# Nanobody mutations against a PemK/MazF family toxin

The target is a PemK/MazF family toxin from a type II toxin-antitoxin system in an unclassified Paenibacillus.

Target sequence: MSYIPSQGDIIYLDFNPTKGYEQAGHRPAVVVSNNEFHRTGMMMVVPVTNTIQRHPLHIHLNEDNKIKGKIMCEQMKSLDYKARSPYKVDVLPSSILEEVIEIIQSCF

Starting nanobody: EVQLVESGGGLVQAGGSLRLSCAASGSISSKNPMGWYRQAPGKQRVVVASILPYGDLYYSNSVKGRFTISRDNAKNTVYLQMNSLKPEDTAVYYCWLMDEDYQNYWGQGTQVTVSS

Structure prediction before any mutation:
């Protein structure tokens, strides 16, 4: 059986194809959707970047994470996880996950 | 800039073994994840095995217990020992590296063909 997402997982994932300012390429991402949603075969993820440029909707991963960089909350995507073959590489601390979800909620 | 040079592919009978090698050149550290992906005809490229930052290993479920990934940091070389090969393992195998800016580098691929 392939990977089944859990909320808070940090995964490697291919985001291609993309358009415009969307983050492209194979990169780390955070699973932000809950496990009930994953029963649909879909997941909602936000990409991780290592760019230096500051952004009010980006949240830094802390030094305890194996994956480094910033979580780009404004770039949430809904994706078919079976079609993209993601795999888990780390877990986001719950306090950071709560902050990420709060920022995403603030966009509605 | 990073270049990846693969070797070790070929034709083998089911139950056999192959060892793939991938030498990376350029500015690379042991913290850069490296690994192997494969693409079977008509299918998407999928992960086989990875060495993650700080040395953790990942294996896809289809290869656990049969394949072993390892890395020689002094030579910047990653290896994939493939044992108990099955026809389902037939694919082009790609070496992969992700740099500190999350840019991806891929080898040109090496064909592995497992006959029954």
């Amino acid at each position: 059986m392939s990977y089944i997402p859990s909320q808070g997982d940090i995964i490697y994932l291919d985001f291609n194809p993309t358009k415009g300012y969307e983050q492209a390429g194979h990169r780390p991402a955070v699973v932000v959707s809950n496990n009930e949603f994953h029963r649909t075969g879909m997941m909602m993820v936000v990409p991780v970047t290592n760019t230096i440029q500051r952004h009010p909707l980006h949240i830094h991963l802390n030094e305890d994470n194996k994956i480094k960089g910033k979580i780009m909350c404004e770039q949430m995507k809904s994706l078919d996880y079976k079609a993209r073959s993601p795999y888990k590489v780390d877990v986001l601390p719950s306090s950071i996950l709560e902050e990420v979800i709060e920022i995403i909620q603030s966009c509605f | 800039e990073v270049q990846l040079v693969e070797s070790g592919g070929g034709l083998v009978q089911a139950g056999g073994s192959l060892r793939l090698s991938c030498a990376a050149s350029g500015s690379i550290s042991s913290k850069n994840p490296m690994g192997w992906y494969r693409q079977a005809p008509g299918k998407q490229r999928v992960v086989v095995a990875s060495i993650l930052p700080y040395g953790d290993l990942y294996y896809s479920n289809s290869v656990k217990g049969r394949f072993t990934i390892s890395r020689d940091n002094a030579k910047n070389t990653v290896y994939l020992q493939m044992n108990s090969l099955k026809p389902e393992d037939t694919a082009v195998y790609y070496c992969w590296l992700m740099d500190e800016d999350y840019q991806n580098y891929w080898g040109q691929g090496t064909q592995v063909t497992v006959s029954s």

The site spans the target's Y12, H26 to P28, V48 to N50, K66 to K68 and A83 to V89. Numbering runs sequentially along each chain, without an antibody scheme. All structures and binding effects here are computed, not observed. Each trial makes one mutation in the parent sequence, meaning the best design so far.

## The CDR3 loop and the CDR2 face

The binder's Y102, in CDR3, lies against the target's R27, P28, V48, T49 and N50 and hydrogen-bonds to the K68 backbone. What does Y102→M do to predicted binding?

Improvement, and the mutation joins the parent sequence. M102 keeps the packing on P28, V48, T49 and N50, and its backbone hydrogen-bonds to R27. Elsewhere, CDR2 gains contacts with K66, I67 and K68, while the binder's S50 loses a hydrogen bond to Y87 and its M98 leaves H26. A flexible, nonpolar side chain may let the nanobody settle more comfortably.

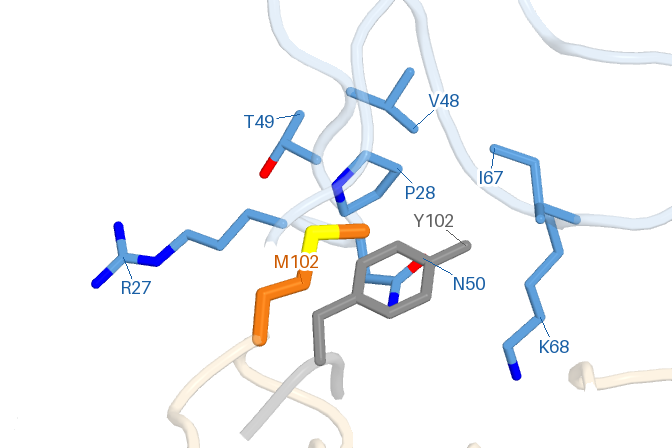
Y102→M beside the target's R27, P28, V48, T49 and N50, with the old side chain gray, the new one orange and target residues blue. Dashes in these pictures mark polar contacts in a single prediction; the text follows the consensus of the predictions, so the two can differ.

In CDR2, the binder's Y58 rests on the target's Y87. Is it true that with Y58→L the nanobody binds less well than the parent sequence?

True, it is predicted to bind far less well, and no reliable placement on the target emerges. Leucine is hydrophobic but shorter and not flat, so it probably cannot replace the contact between two aromatic rings.

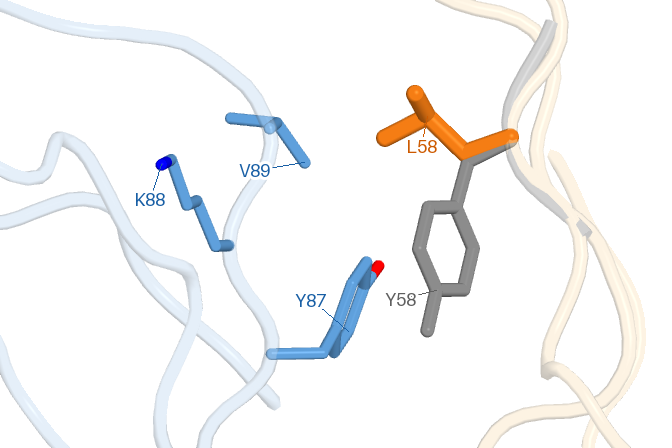
Y58→L, overlaid on the parent's pose, near the target's Y87, K88 and V89.

The binder's L52, also in CDR2, touches the target's K66 and V89. Does L52→E leave binding better or worse?

Far worse, by prediction, with no convincing bound arrangement. Glutamate could in principle pair with lysine, but burying a charge beside V89 likely costs more than that would return.

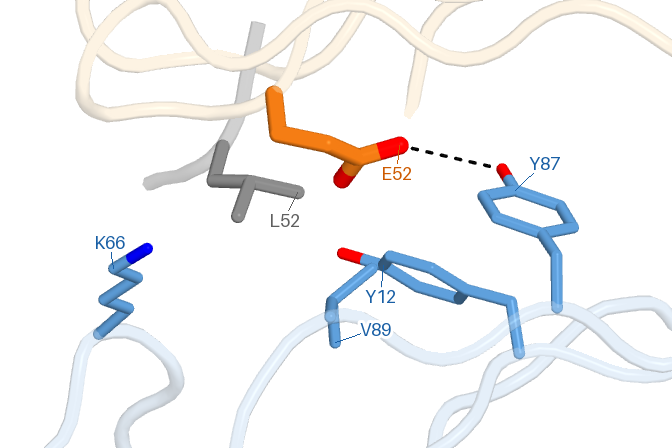
L52→E with the target's Y12, K66, Y87 and V89.

Further along CDR2, the binder's D56 sits against the target's K66. Is D56→E an improvement or a regression?

A predicted regression. E56 keeps the contact and even forms a salt bridge with K66, so the contacts do not explain the decline.

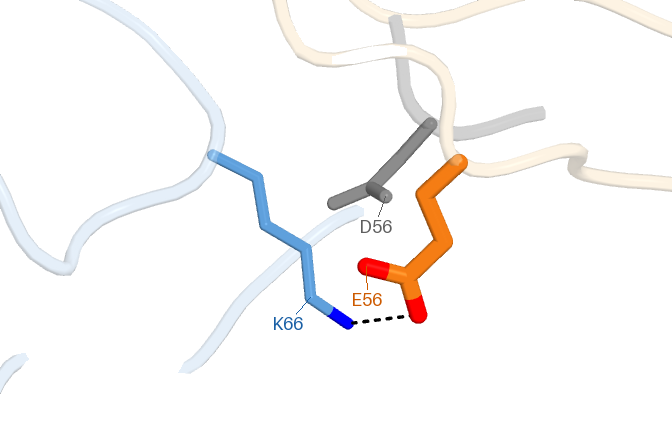
D56→E beside the target's K66.

## Contacts from CDR3 and CDR1

The binder's E100, in CDR3, makes a salt bridge with the target's K68 and uses its backbone to hydrogen-bond to the target's N50. What change in binding is expected from E100→D?

Essentially none, so the parent sequence keeps E100. The shorter aspartate loses the salt bridge but retains the backbone bond, and the binder's N104 gains packing on H26. The charge pair seems to contribute little.

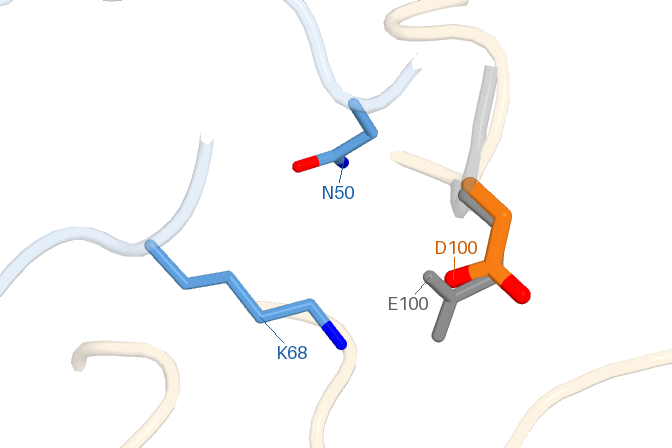
E100→D with the target's N50 and K68.

In CDR1, the binder's P33 only grazes the target's Y12. True or false: does P33→I weaken binding?

True, the predicted loss is large, and the variant cannot be placed with confidence. Isoleucine branches close to the backbone and has no polar group, which may make it an awkward neighbor for Y12.

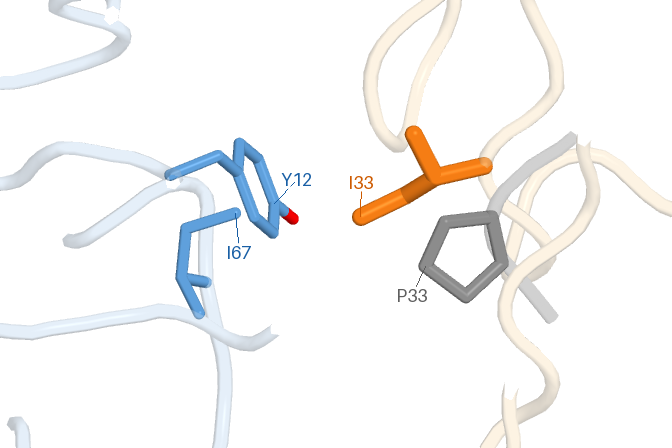
P33→I near the target's Y12 and I67.

The binder's N104, in CDR3, contacts the target's G25 and hydrogen-bonds to the H26 backbone. Is binding better or worse after N104→S?

Much worse in the model, which finds no dependable complex. Serine is polar too, but it is probably too short to reach the backbone as the asparagine amide does.

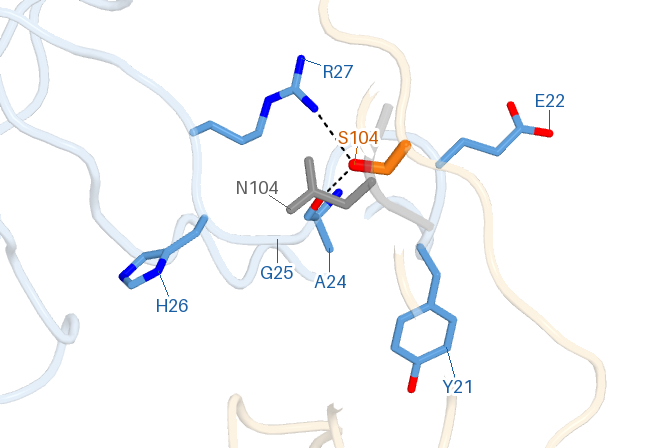
N104→S beside the target's G25, H26 and R27.

## Around the target's Y12, H26 and Y87

The binder's S50, in CDR2, now makes only a glancing contact with the target's Y87. Does S50→N count as an improvement or a regression?

A predicted improvement, and it is carried forward. The binder's new N50 hydrogen-bonds to Y87, probably because the amide spans a gap that serine no longer bridges. The binder's Y37 also gains packing on Y87, and its W96 and N104 on H26, while contacts from M98 to Y12 and from N104 to G25 disappear.

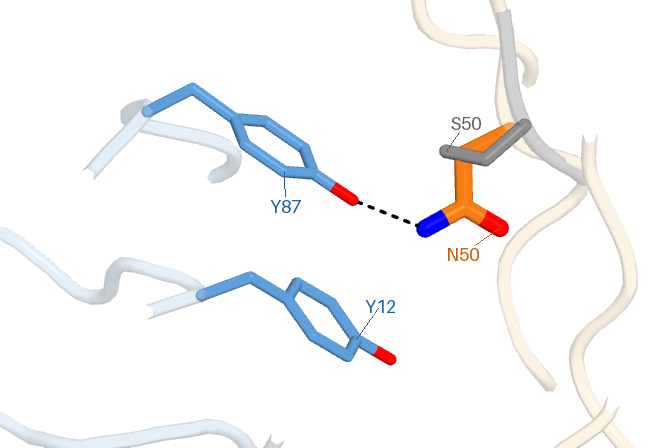
S50→N with the target's Y12 and Y87.

In this parent sequence, the binder's L52 nestles among the target's Y12, K66 and V89. Which word sums up the effect of L52→Y?

Decline, and a steep one by prediction. No credible binding mode remains. The large, rigid ring likely overfills a space that accommodates leucine.

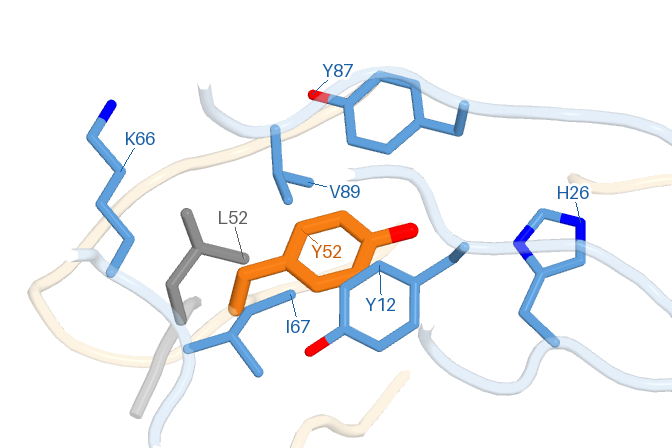
L52→Y amid the target's Y12, K66, Y87 and V89.

The binder's W96, in CDR3, lies against the target's Y12 and H26. Is it true that binding falls off with W96→V?

True, it is computed to fall sharply. V96 still touches H26 but misses Y12, and the binder's Y37 loses its packing on Y87. Regained contacts from M98 to Y12 and from N104 to G25 do not compensate. Tryptophan's broad ring system appears necessary to span both target residues.

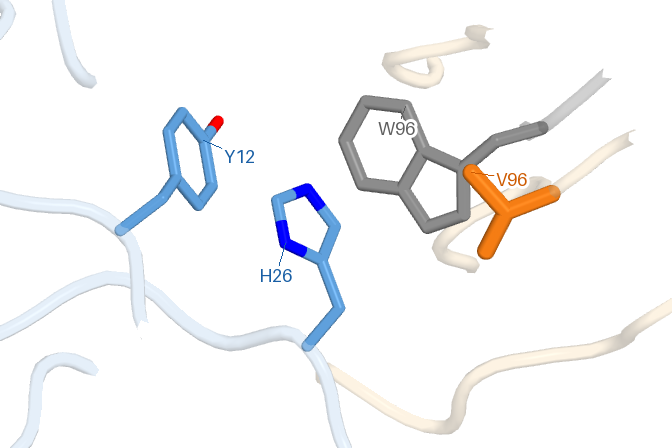
W96→V with the target's Y12 and H26.

Nearby in CDR3, the binder's M98 leans on the target's R27 and P28. Does M98→Q make for better or worse binding?

Worse, as modelled. Q98 hydrogen-bonds to the H26 backbone but gives up the packing on R27 and P28. Nonpolar contact seems to be worth more here than the added bond.

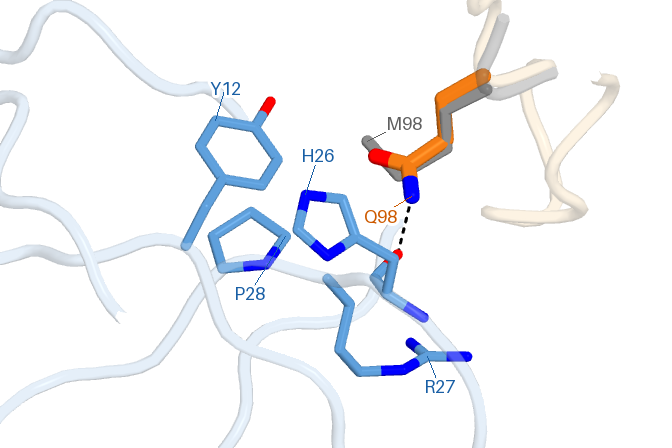
M98→Q near the target's H26, R27 and P28.

## CDR2 and neighboring CDR1

The binder's Y54, in CDR2, covers the target's K66 and K68. Is Y54→G a step forward or back?

Neither; predicted binding is on par, and the parent sequence retains Y54. Glycine merely brushes K66, so the ring's contact with these flexible lysines probably adds little.

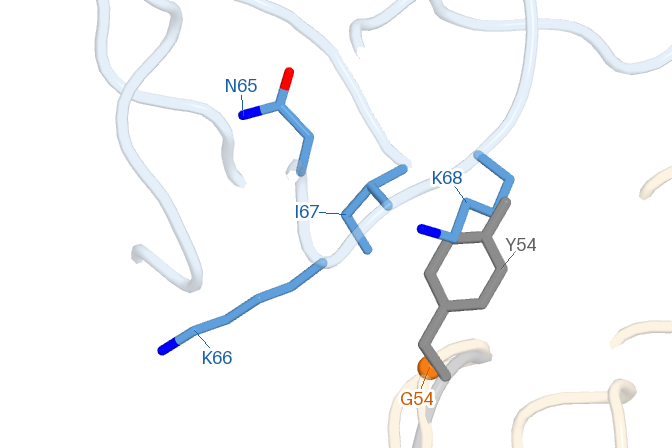
Y54→G beside the target's K66, I67 and K68.

The binder's N50 hydrogen-bonds to the target's Y87. How would one describe the effect of N50→Q?

A large predicted decline, with no trustworthy pose. Glutamine offers the same amide one carbon farther out, which may overshoot Y87 or crowd the interface. Together with the serine result, this suggests that length matters closely here.

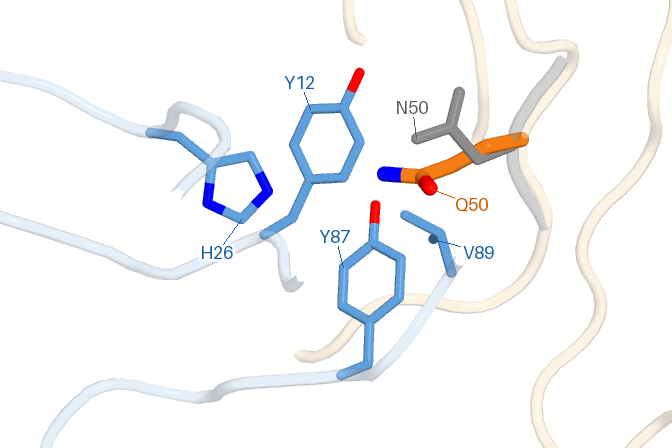
N50→Q, overlaid on the parent's pose, near the target's Y12, H26, Y87 and V89.

The binder's P53, in CDR2, touches the target's I67. True or false: with P53→L, does the nanobody fall behind the parent sequence?

True, it is predicted to fall far behind, and its position on the target becomes uncertain. Proline may hold the CDR2 turn in shape, or leucine may simply be too bulky beside I67.

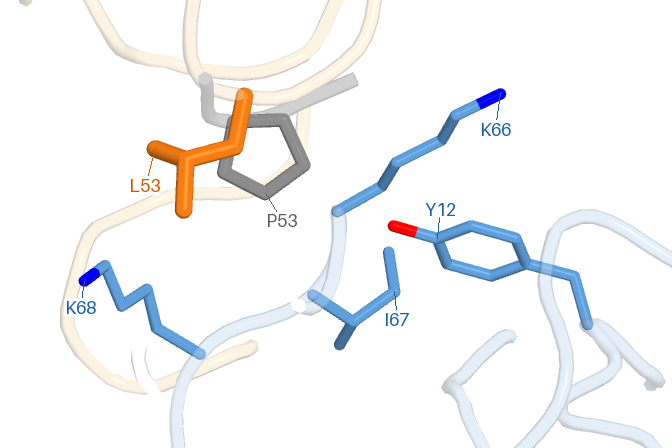
P53→L with the target's K66, I67 and K68.

The binder's L52 still contacts the target's Y12, K66 and V89. Is the nanobody better or worse off with L52→G?

Far worse off, according to the prediction, which yields no well-defined complex. Removing the side chain likely leaves a cavity and loosens the loop. With glutamate and tyrosine also faring poorly, the position appears to need a medium-sized hydrophobic residue.

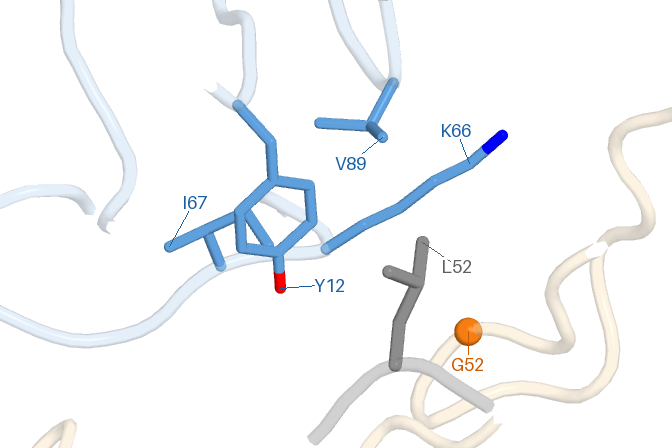
L52→G among the target's Y12, K66, I67 and V89.

Back in CDR1, the binder's P33 remains at the very edge of the target's Y12. Is P33→Q an improvement or a regression?

An improvement in predicted binding, and it is kept. Q33 hydrogen-bonds to Y12, while the binder's framework residue Q44 gains packing on A83 and a hydrogen bond to the K82 backbone. The contrast with isoleucine suggests that this spot suits a flexible side chain with a polar tip.

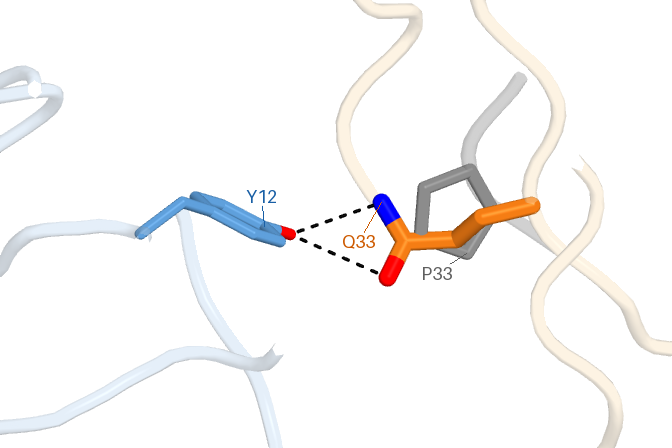
P33→Q beside the target's Y12.

## The whole interface

The best design carries P33→Q, S50→N and Y102→M. It is predicted to bind far better than the starting nanobody, although confidence in its modelled interface is only moderate.

Final nanobody: EVQLVESGGGLVQAGGSLRLSCAASGSISSKNQMGWYRQAPGKQRVVVANILPYGDLYYSNSVKGRFTISRDNAKNTVYLQMNSLKPEDTAVYYCWLMDEDMQNYWGQGTQVTVSS

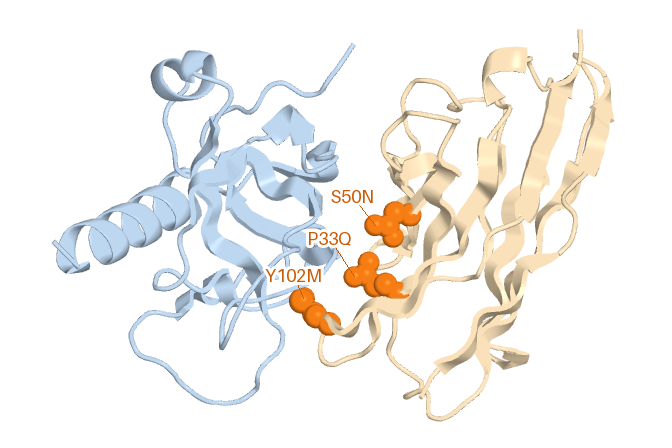
The final complex, with the target pale blue, the binder pale orange and the side chains that differ from the start as orange spheres.

What does this target want from a binder? Around the target's Y12, H26, Y87 and V89, the predictions favor aromatic rings at binder positions 58 and 96 and a leucine-sized hydrophobic side chain at 52. Against the target's R27, P28, V48 and T49, they favor flexible nonpolar packing, supplied by the binder's M98 and M102. The preferred polar contacts are amides of suitable length: the binder's Q33 to the target's Y12, its N50 to Y87 and its N104 to the H26 backbone. Proline is favored at binder position 53, next to the target's I67.

The predictions argue against charge, extra bulk or a missing side chain at binder position 52, smaller aliphatic residues at 58 and 96, isoleucine at 33, leucine at 53 and glutamine at 98. They also disfavor lengthening the amide at 50 or swapping the one at 104 for serine. Contacts with the target's lysine side chains offer less: the binder's Y54 ring and E100 salt bridge appear dispensable, and reaching for K66 with glutamate at 56 lowers predicted binding.